The target is the archaeal DNA-directed RNA polymerase subunit Rpo11.

Target sequence: MQPYIVEKTDDSVTIAFKDANLTLITPLMDALYKDDNVELVRYIDKHPELEDRRLYVKVKSGSPIEAIEKASDAVSEYYSVKE

Starting nanobody, numbered sequentially rather than by an antibody scheme: QVQLQESGGGLVQPGGSLRLSCAASGDSISNYNMGWYRQAPGHQRELVAVKDADGRTTYTESVKGRFTISRDNARKMVYLQMNSLKPEDTAVYYCNALRLTFSGGKFRYYDYWGQGTQVTVSS

This is the structural model for those sequences.
């Protein structure tokens, strides 16, 4: 699964995924939902045959990319991901 | 790692033109979103232009039609052609390289900045 940034504002980011994997994305979204600094998390899968699936994250303060990185660290340590 | 160095700034009259250059060293820039930002004294750093790894461009509204971003991945160069300059364009201009990866279940982002080059448009 390879992420790339589609759009970024001061408080939000939209990430698309080549070869999206919901087994990896679902626990990431759960960690983001639990973060008090995260205002909104939205998974976008309207046209998977035409567009890559997307994750939208909006934060209350600071960097939305850092919030995603923090959430992924928490998930990775819980599952002991080898890579 | 990517190190960035801007050049081409200077003093110019209103209506004039400048071409900023950003020389990258270290890793290839082909997978990075490359951008120009600017900051005037007492203001927040603001986006000017971005050219992403896929070649898409975004400009802030106040520079559309006047500024053009371009990139040469083989030479590791990014450029900002600034035409029809106005006093409001006076700022330090910064080059930026941004990349996001997901490996081993972890997101990592790489966010590199140059030291900036001063552009002054005297009225």

All structures and mutational effects described here come from computation, not from experiment.

## Variant 1: position 109

Mutating tyrosine 109 to tryptophan, in the binder's CDR3 loop, is predicted to be harmful. Neither the starting design nor this variant has a reliable binding pose, so no contact explains the difference.

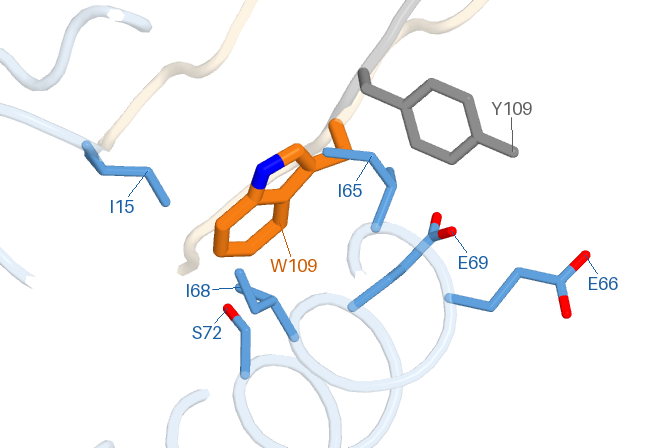
Tyrosine 109 to tryptophan near target Ile65 and Glu69, with the old side chain gray, the new one orange and target residues blue. The close-ups each come from a single predicted structure, whose polar contacts are dashed; some don't hold up in repeat predictions, and the text doesn't count them.

## Variant 2: position 105

Changing glycine 105 to alanine in CDR3 brings a predicted gain. A defined pose emerges, with the new methyl group against Ser76 on a target helix. Alanine is less flexible than glycine and may also steady the loop. This becomes the best design so far.

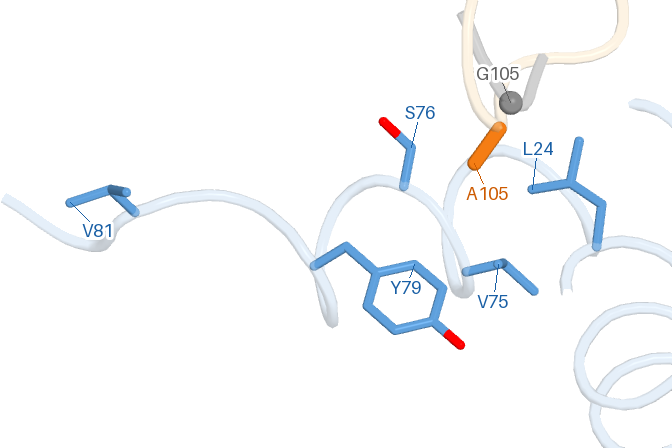
Glycine 105 to alanine, with target Leu24, Ser76 and Tyr79.

## Variant 3: position 102

With phenylalanine 102 to proline in CDR3, predicted affinity decreases sharply. The binder's ring had rested on target Met1, Pro3 and Phe17, and the pose now becomes uncertain. Proline probably cannot cover this nonpolar patch, and it also constrains the backbone.

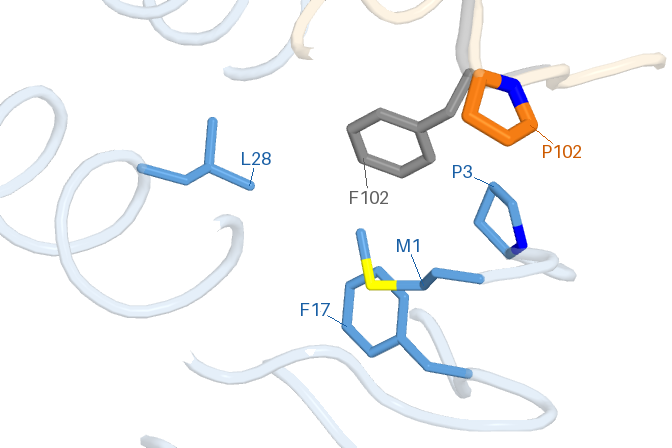
Phenylalanine 102 to proline, with target Met1, Pro3 and Phe17.

## Variant 4: position 107

Phenylalanine 107 to arginine, also in CDR3, is predicted to be highly deleterious. The ring had lain between the target's strands (Pro3, Ile15) and helix (Ile65, Ile68, Glu69), while its backbone hydrogen-bonded to target Ser72. No dependable pose remains, plausibly because a charged group suits this largely hydrophobic groove poorly.

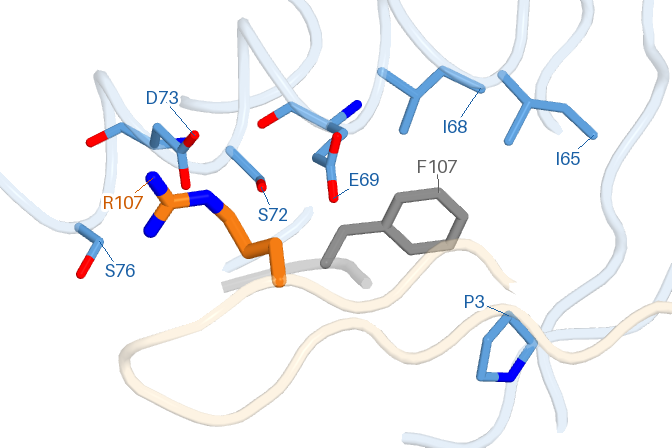
Phenylalanine 107 to arginine, overlaid on the earlier pose, with target Pro3, Ile65, Ile68 and Ser72.

## Variant 5: positions 56 and 102

Together, arginine 56 to isoleucine in CDR2 and phenylalanine 102 to isoleucine give a predicted loss. The arginine had packed against and hydrogen-bonded to target Tyr4, and formed a salt bridge with the binder's own Asp52. Isoleucine can supply neither those polar bonds nor the aromatic face at 102. The pose becomes unreliable, and either mutation could be responsible.

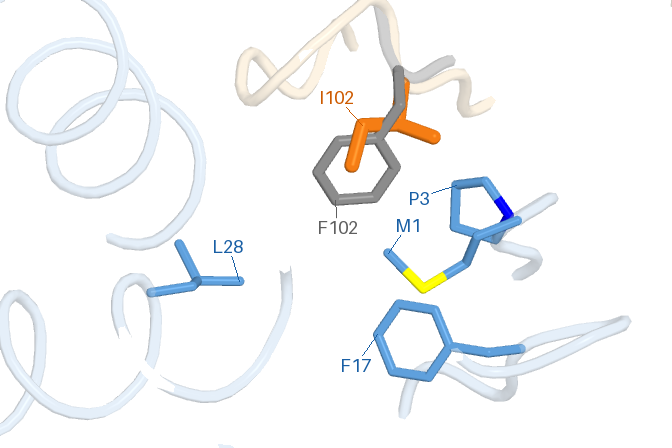
Phenylalanine 102 to isoleucine, with target Met1, Pro3 and Phe17.

## Variant 6: position 106

A large predicted loss follows from lysine 106 to proline in CDR3. The lysine had leaned on target Ser76, and the variant has no well-defined pose. Proline may distort the backbone immediately before the binder's Phe107.

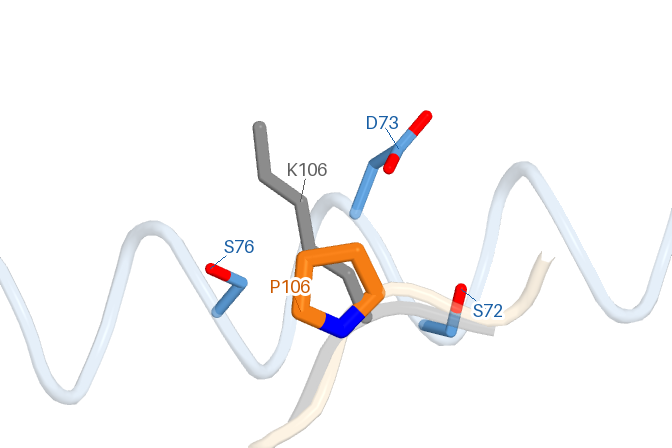
Lysine 106 to proline, with target Ser72, Asp73 and Ser76.

## Variant 7: position 33

Asparagine 33 to aspartate in CDR1 is predicted to be beneficial. Both side chains only graze target Tyr4 and Ile5, so local contacts do not explain the gain. Elsewhere, binder Leu47 picks up packing on target Glu7 and a backbone hydrogen bond with Lys8, while binder Val50 replaces Leu100 against target Ile5. The aspartate is carried forward.

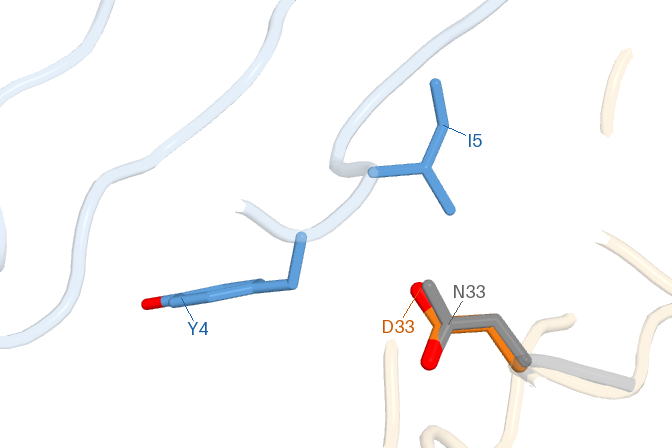
Asparagine 33 to aspartate, with target Tyr4 and Ile5.

## Variant 8: position 111

Predicted affinity decreases when CDR3 receives aspartate 111 to valine. The aspartate had brushed target Lys8, whereas valine makes no lasting contact. Binder Val50 and Thr58 also leave target Ile5 and Val6. A negative charge near the lysine may help even without close contact.

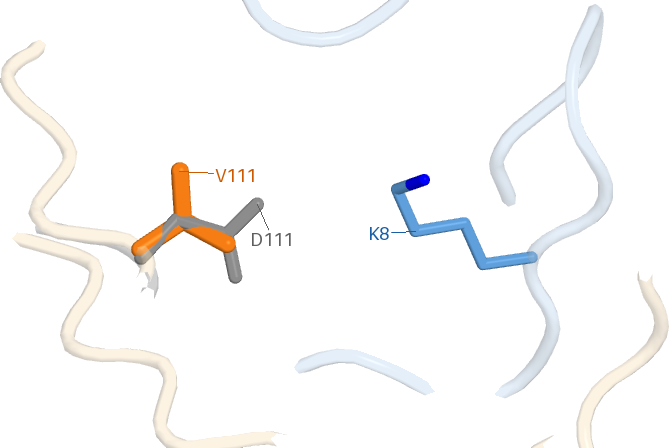
Aspartate 111 to valine, with target Lys8.

## Variant 9: position 52

Aspartate 52 to phenylalanine in CDR2 is predicted to be helpful. Where the aspartate scarcely reached target Tyr4, the ring packs against both Tyr4 and Ile5. Covering these side chains apparently outweighs the loss of binder Leu47's contacts with target Glu7 and Lys8, and of Thr58's with Val6. The best design so far now carries Asp33, Phe52 and Ala105.

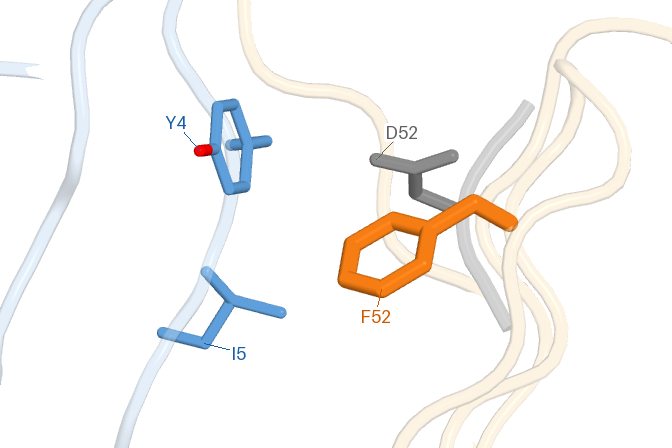
Aspartate 52 to phenylalanine, with target Tyr4 and Ile5.

## Variant 10: position 109

For tyrosine 109 to methionine, the predicted loss is large. The tyrosine spanned Ile65, Glu66 and Glu69 on the target helix, while methionine packs only on Ile65 and adds a backbone hydrogen bond to Glu69. Binder Arg108 loses its salt bridge to Glu69, although Lys106 gains one to target Asp73. Tyrosine's shape and polar tip may better suit this partly acidic surface.

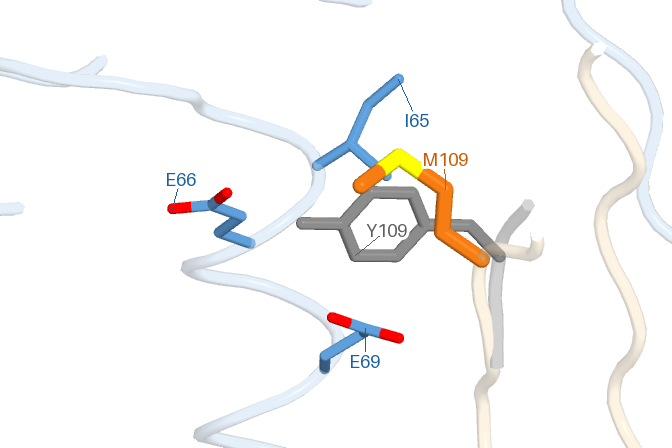
Tyrosine 109 to methionine, with target Ile65, Glu66 and Glu69.

## Variant 11: position 102

Phenylalanine 102 to aspartate is predicted to be very harmful. The packing on target Met1, Pro3 and Phe17 gives way to an uncertain pose. A small, charged side chain is costly to strip of water and probably offers this patch little in return.

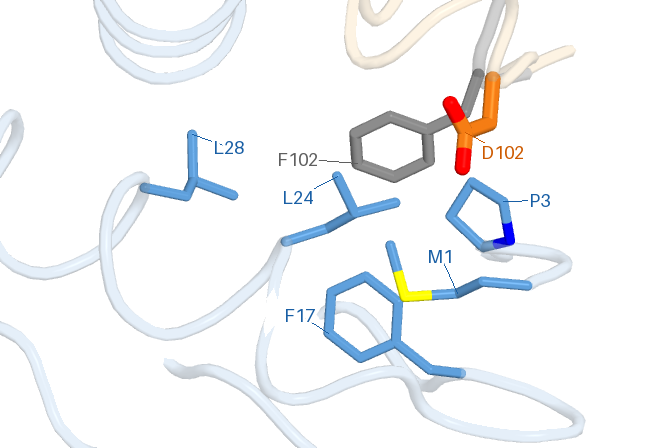
Phenylalanine 102 to aspartate, with target Met1, Pro3 and Phe17.

## Variant 12: position 98

Leucine 98 to glutamate in CDR3 causes a steep decrease in predicted affinity. Packing on target Ile5 is exchanged for a salt bridge with target Lys8. Binder Phe52 also leaves target Tyr4, and the bridge from binder Arg108 to target Glu69 breaks. The new ion pair seems a poor substitute for leucine's hydrophobic fit.

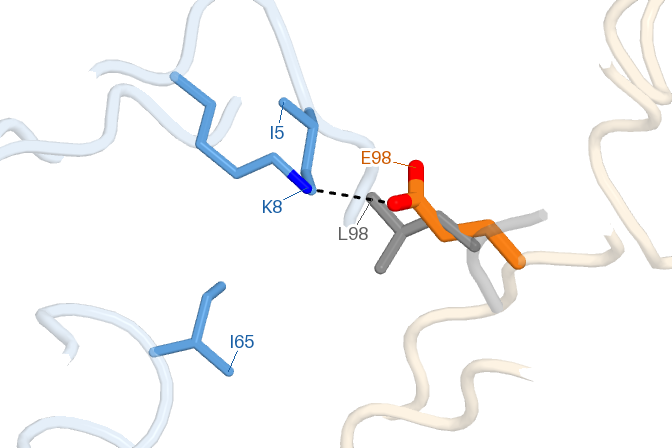
Leucine 98 to glutamate, with target Ile5, Lys8 and Ile65.

## Variant 13: position 109

Tyrosine 109 to phenylalanine is predicted to be deleterious. Without its hydroxyl, the ring leaves target Glu66 and reaches Ile5, Ile15 and Ile68 while keeping Ile65 and Glu69. Meanwhile, binder Phe52 loses target Tyr4 and binder Phe102 loses target Phe17. Wider packing at one position may therefore come at the expense of the fit elsewhere.

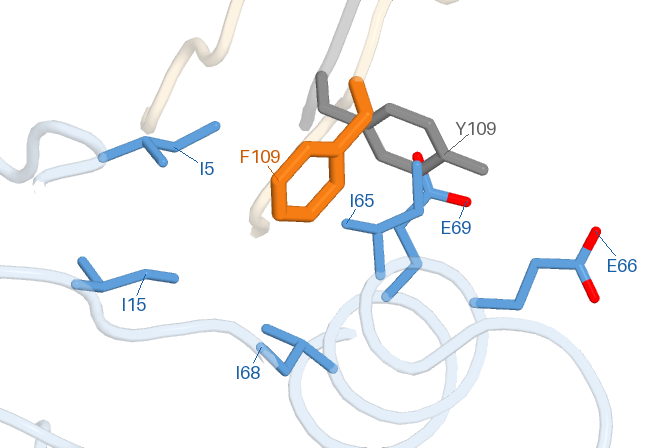
Tyrosine 109 to phenylalanine, with target Ile15, Ile65, Glu66 and Glu69.

## Variant 14: positions 98 and 111

Combining leucine 98 to glutamine with aspartate 111 to serine is predicted to be harmful. Glutamine hardly reaches target Ile5, and serine gives up the salt bridge that the aspartate makes with target Lys8 in the best design so far. Both changes plausibly cost something, but their shares cannot be separated.

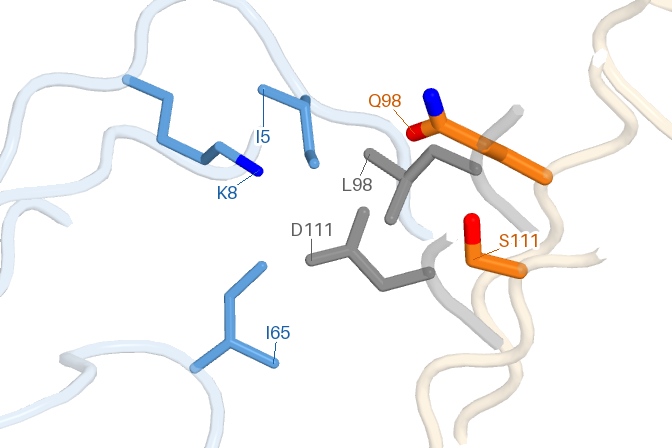
Leucine 98 to glutamine and aspartate 111 to serine, with target Ile5 and Lys8.

## Variant 15: positions 104 and 109

Glycine 104 to isoleucine and tyrosine 109 to tryptophan, both in CDR3, yield a major predicted loss. Position 104 merely trades a glancing contact with target Leu24 for one with Ser76. Tryptophan keeps target Ile65 and Glu69, hydrogen-bonding to the latter, but loses Glu66. Binder Asp111 also loses its bridge to target Lys8. The added bulk at either position may disturb the loop.

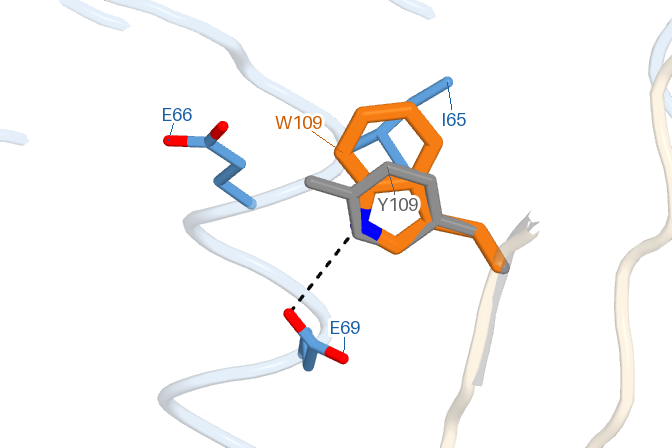
Tyrosine 109 to tryptophan, with target Ile65, Glu66 and Glu69.

## Variant 16: positions 98 and 102

Predicted affinity decreases greatly with leucine 98 to isoleucine plus phenylalanine 102 to leucine. Residue 98 no longer holds target Ile5, and residue 102 retains target Met1 and Pro3 but not Phe17. Binder Phe107 rearranges its packing, and Arg108 loses its bridge to target Glu69. Both replacements are hydrophobic, which suggests that shape matters at one or both sites.

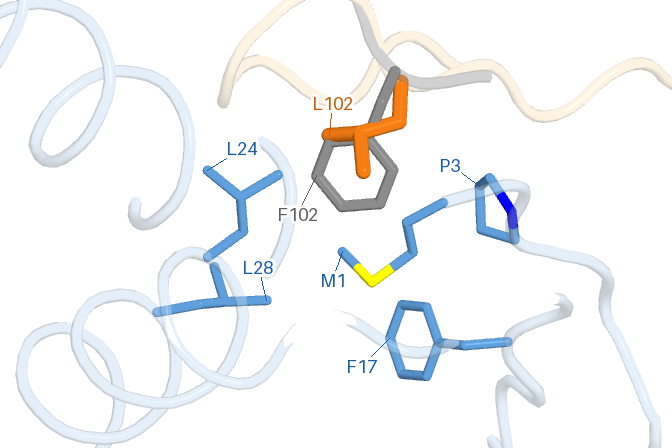
Phenylalanine 102 to leucine, with target Met1, Pro3 and Phe17.

## Variant 17: position 33

Aspartate 33 to tryptophan is predicted to be strongly deleterious. The indole packs on target Ile5 and Lys8, where the aspartate only skimmed Tyr4. However, binder Phe52 and Arg56 both lose their packing on target Tyr4, so the large ring may displace its neighbors.

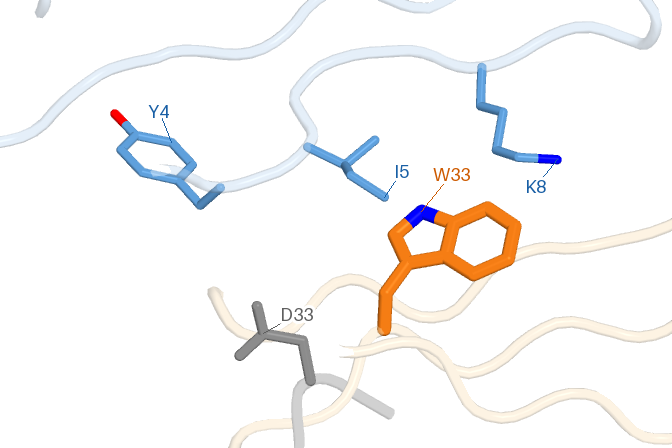
Aspartate 33 to tryptophan, with target Tyr4, Ile5 and Lys8.

## Variant 18: position 104

Glycine 104 to asparagine results in a predicted loss. A faint contact with target Leu24 becomes an equally faint one with Ser76, while binder Phe52 leaves target Tyr4 and Asp111 loses its bridge to target Lys8. The loop may need glycine's backbone freedom here.

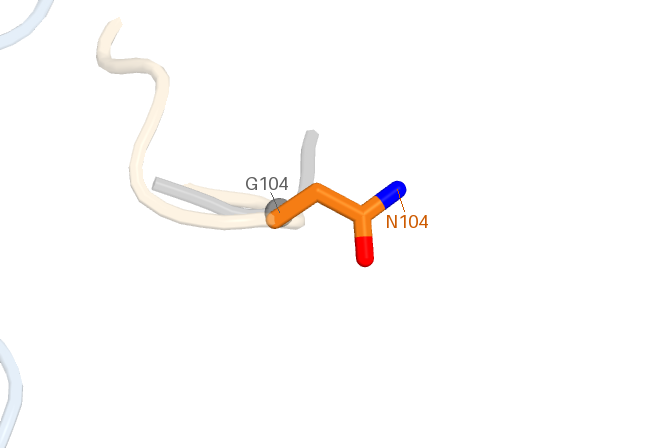
Glycine 104 to asparagine, with no target residue near enough to be drawn.

## Variant 19: positions 54 and 105

With aspartate 54 to serine in CDR2 and alanine 105 to glycine, predicted affinity increases. Serine gives up a salt bridge to target Lys18, and the restored glycine only grazes target Ser72 and Ser76. The pose shifts, bringing binder framework residues Tyr37 and Leu47 onto target Lys8. Binder Phe52 and Arg56 leave target Tyr4, and Arg56 escapes the like charge of Lys18, though binder Glu46 approaches acidic target Asp10. The new pose may explain the gain, but neither mutation can be credited alone. Both are kept.

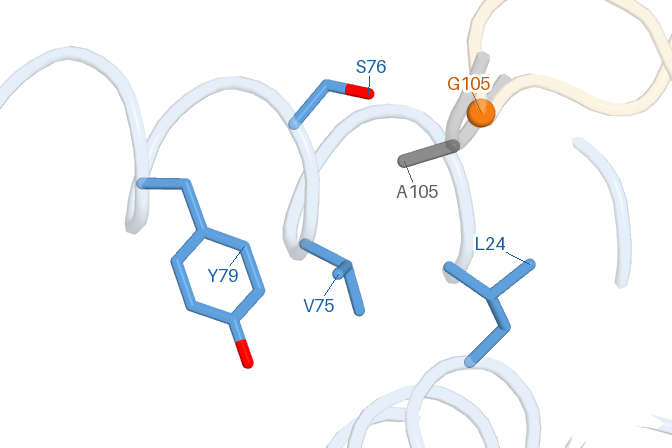
Alanine 105 to glycine, with target Leu24, Ser76 and Tyr79.

## What the predictions favor

Variant 19 is the best design overall, with a confidently modelled interface and a large predicted gain over the start. Its net mutations are asparagine 33 to aspartate, aspartate 52 to phenylalanine and aspartate 54 to serine.

Final sequence: QVQLQESGGGLVQPGGSLRLSCAASGDSISNYDMGWYRQAPGHQRELVAVKFASGRTTYTESVKGRFTISRDNARKMVYLQMNSLKPEDTAVYYCNALRLTFSGGKFRYYDYWGQGTQVTVSS

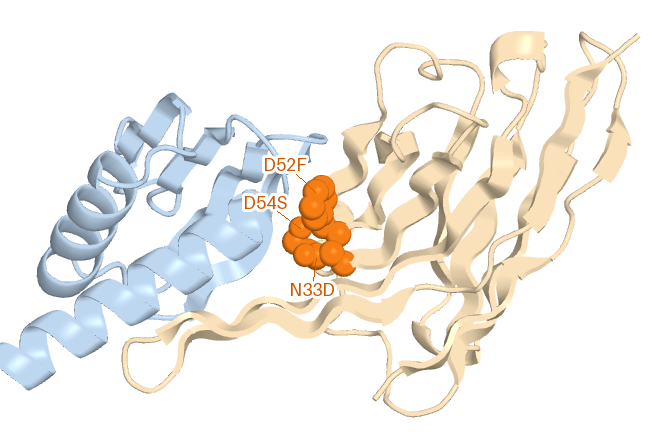
The final complex, with the target pale blue, the binder pale orange and side chains that differ from the start as orange spheres.

The predictions favor well-fitted hydrophobic side chains between the target's strands and helices. In the final model, binder Phe107 contacts Pro3, Phe17, Leu28, Ile68 and Ser72, and binder Phe102 covers Met1, Pro3 and Leu24. Binder Leu98 and Leu100 flank target Ile5.

Along the target's acidic helix, binder Tyr109 packs on Ile65 and hydrogen-bonds to Glu66, while binder Arg108, never itself mutated, pairs with Glu69 and Asp73. The target strand from Ile5 to Lys8 takes an aromatic ring from binder Phe52 and hydrogen bonds from binder Tyr37, Arg56 and Thr58.

On the binder, the predictions favor keeping glycine at 104 and aspartate at 33 and 111. They argue against charges at 98, 102 and 107, proline at 102 or 106, and replacing Tyr109 even with another aromatic residue. Above all, they disfavor new local contacts that come at the cost of the surrounding fit.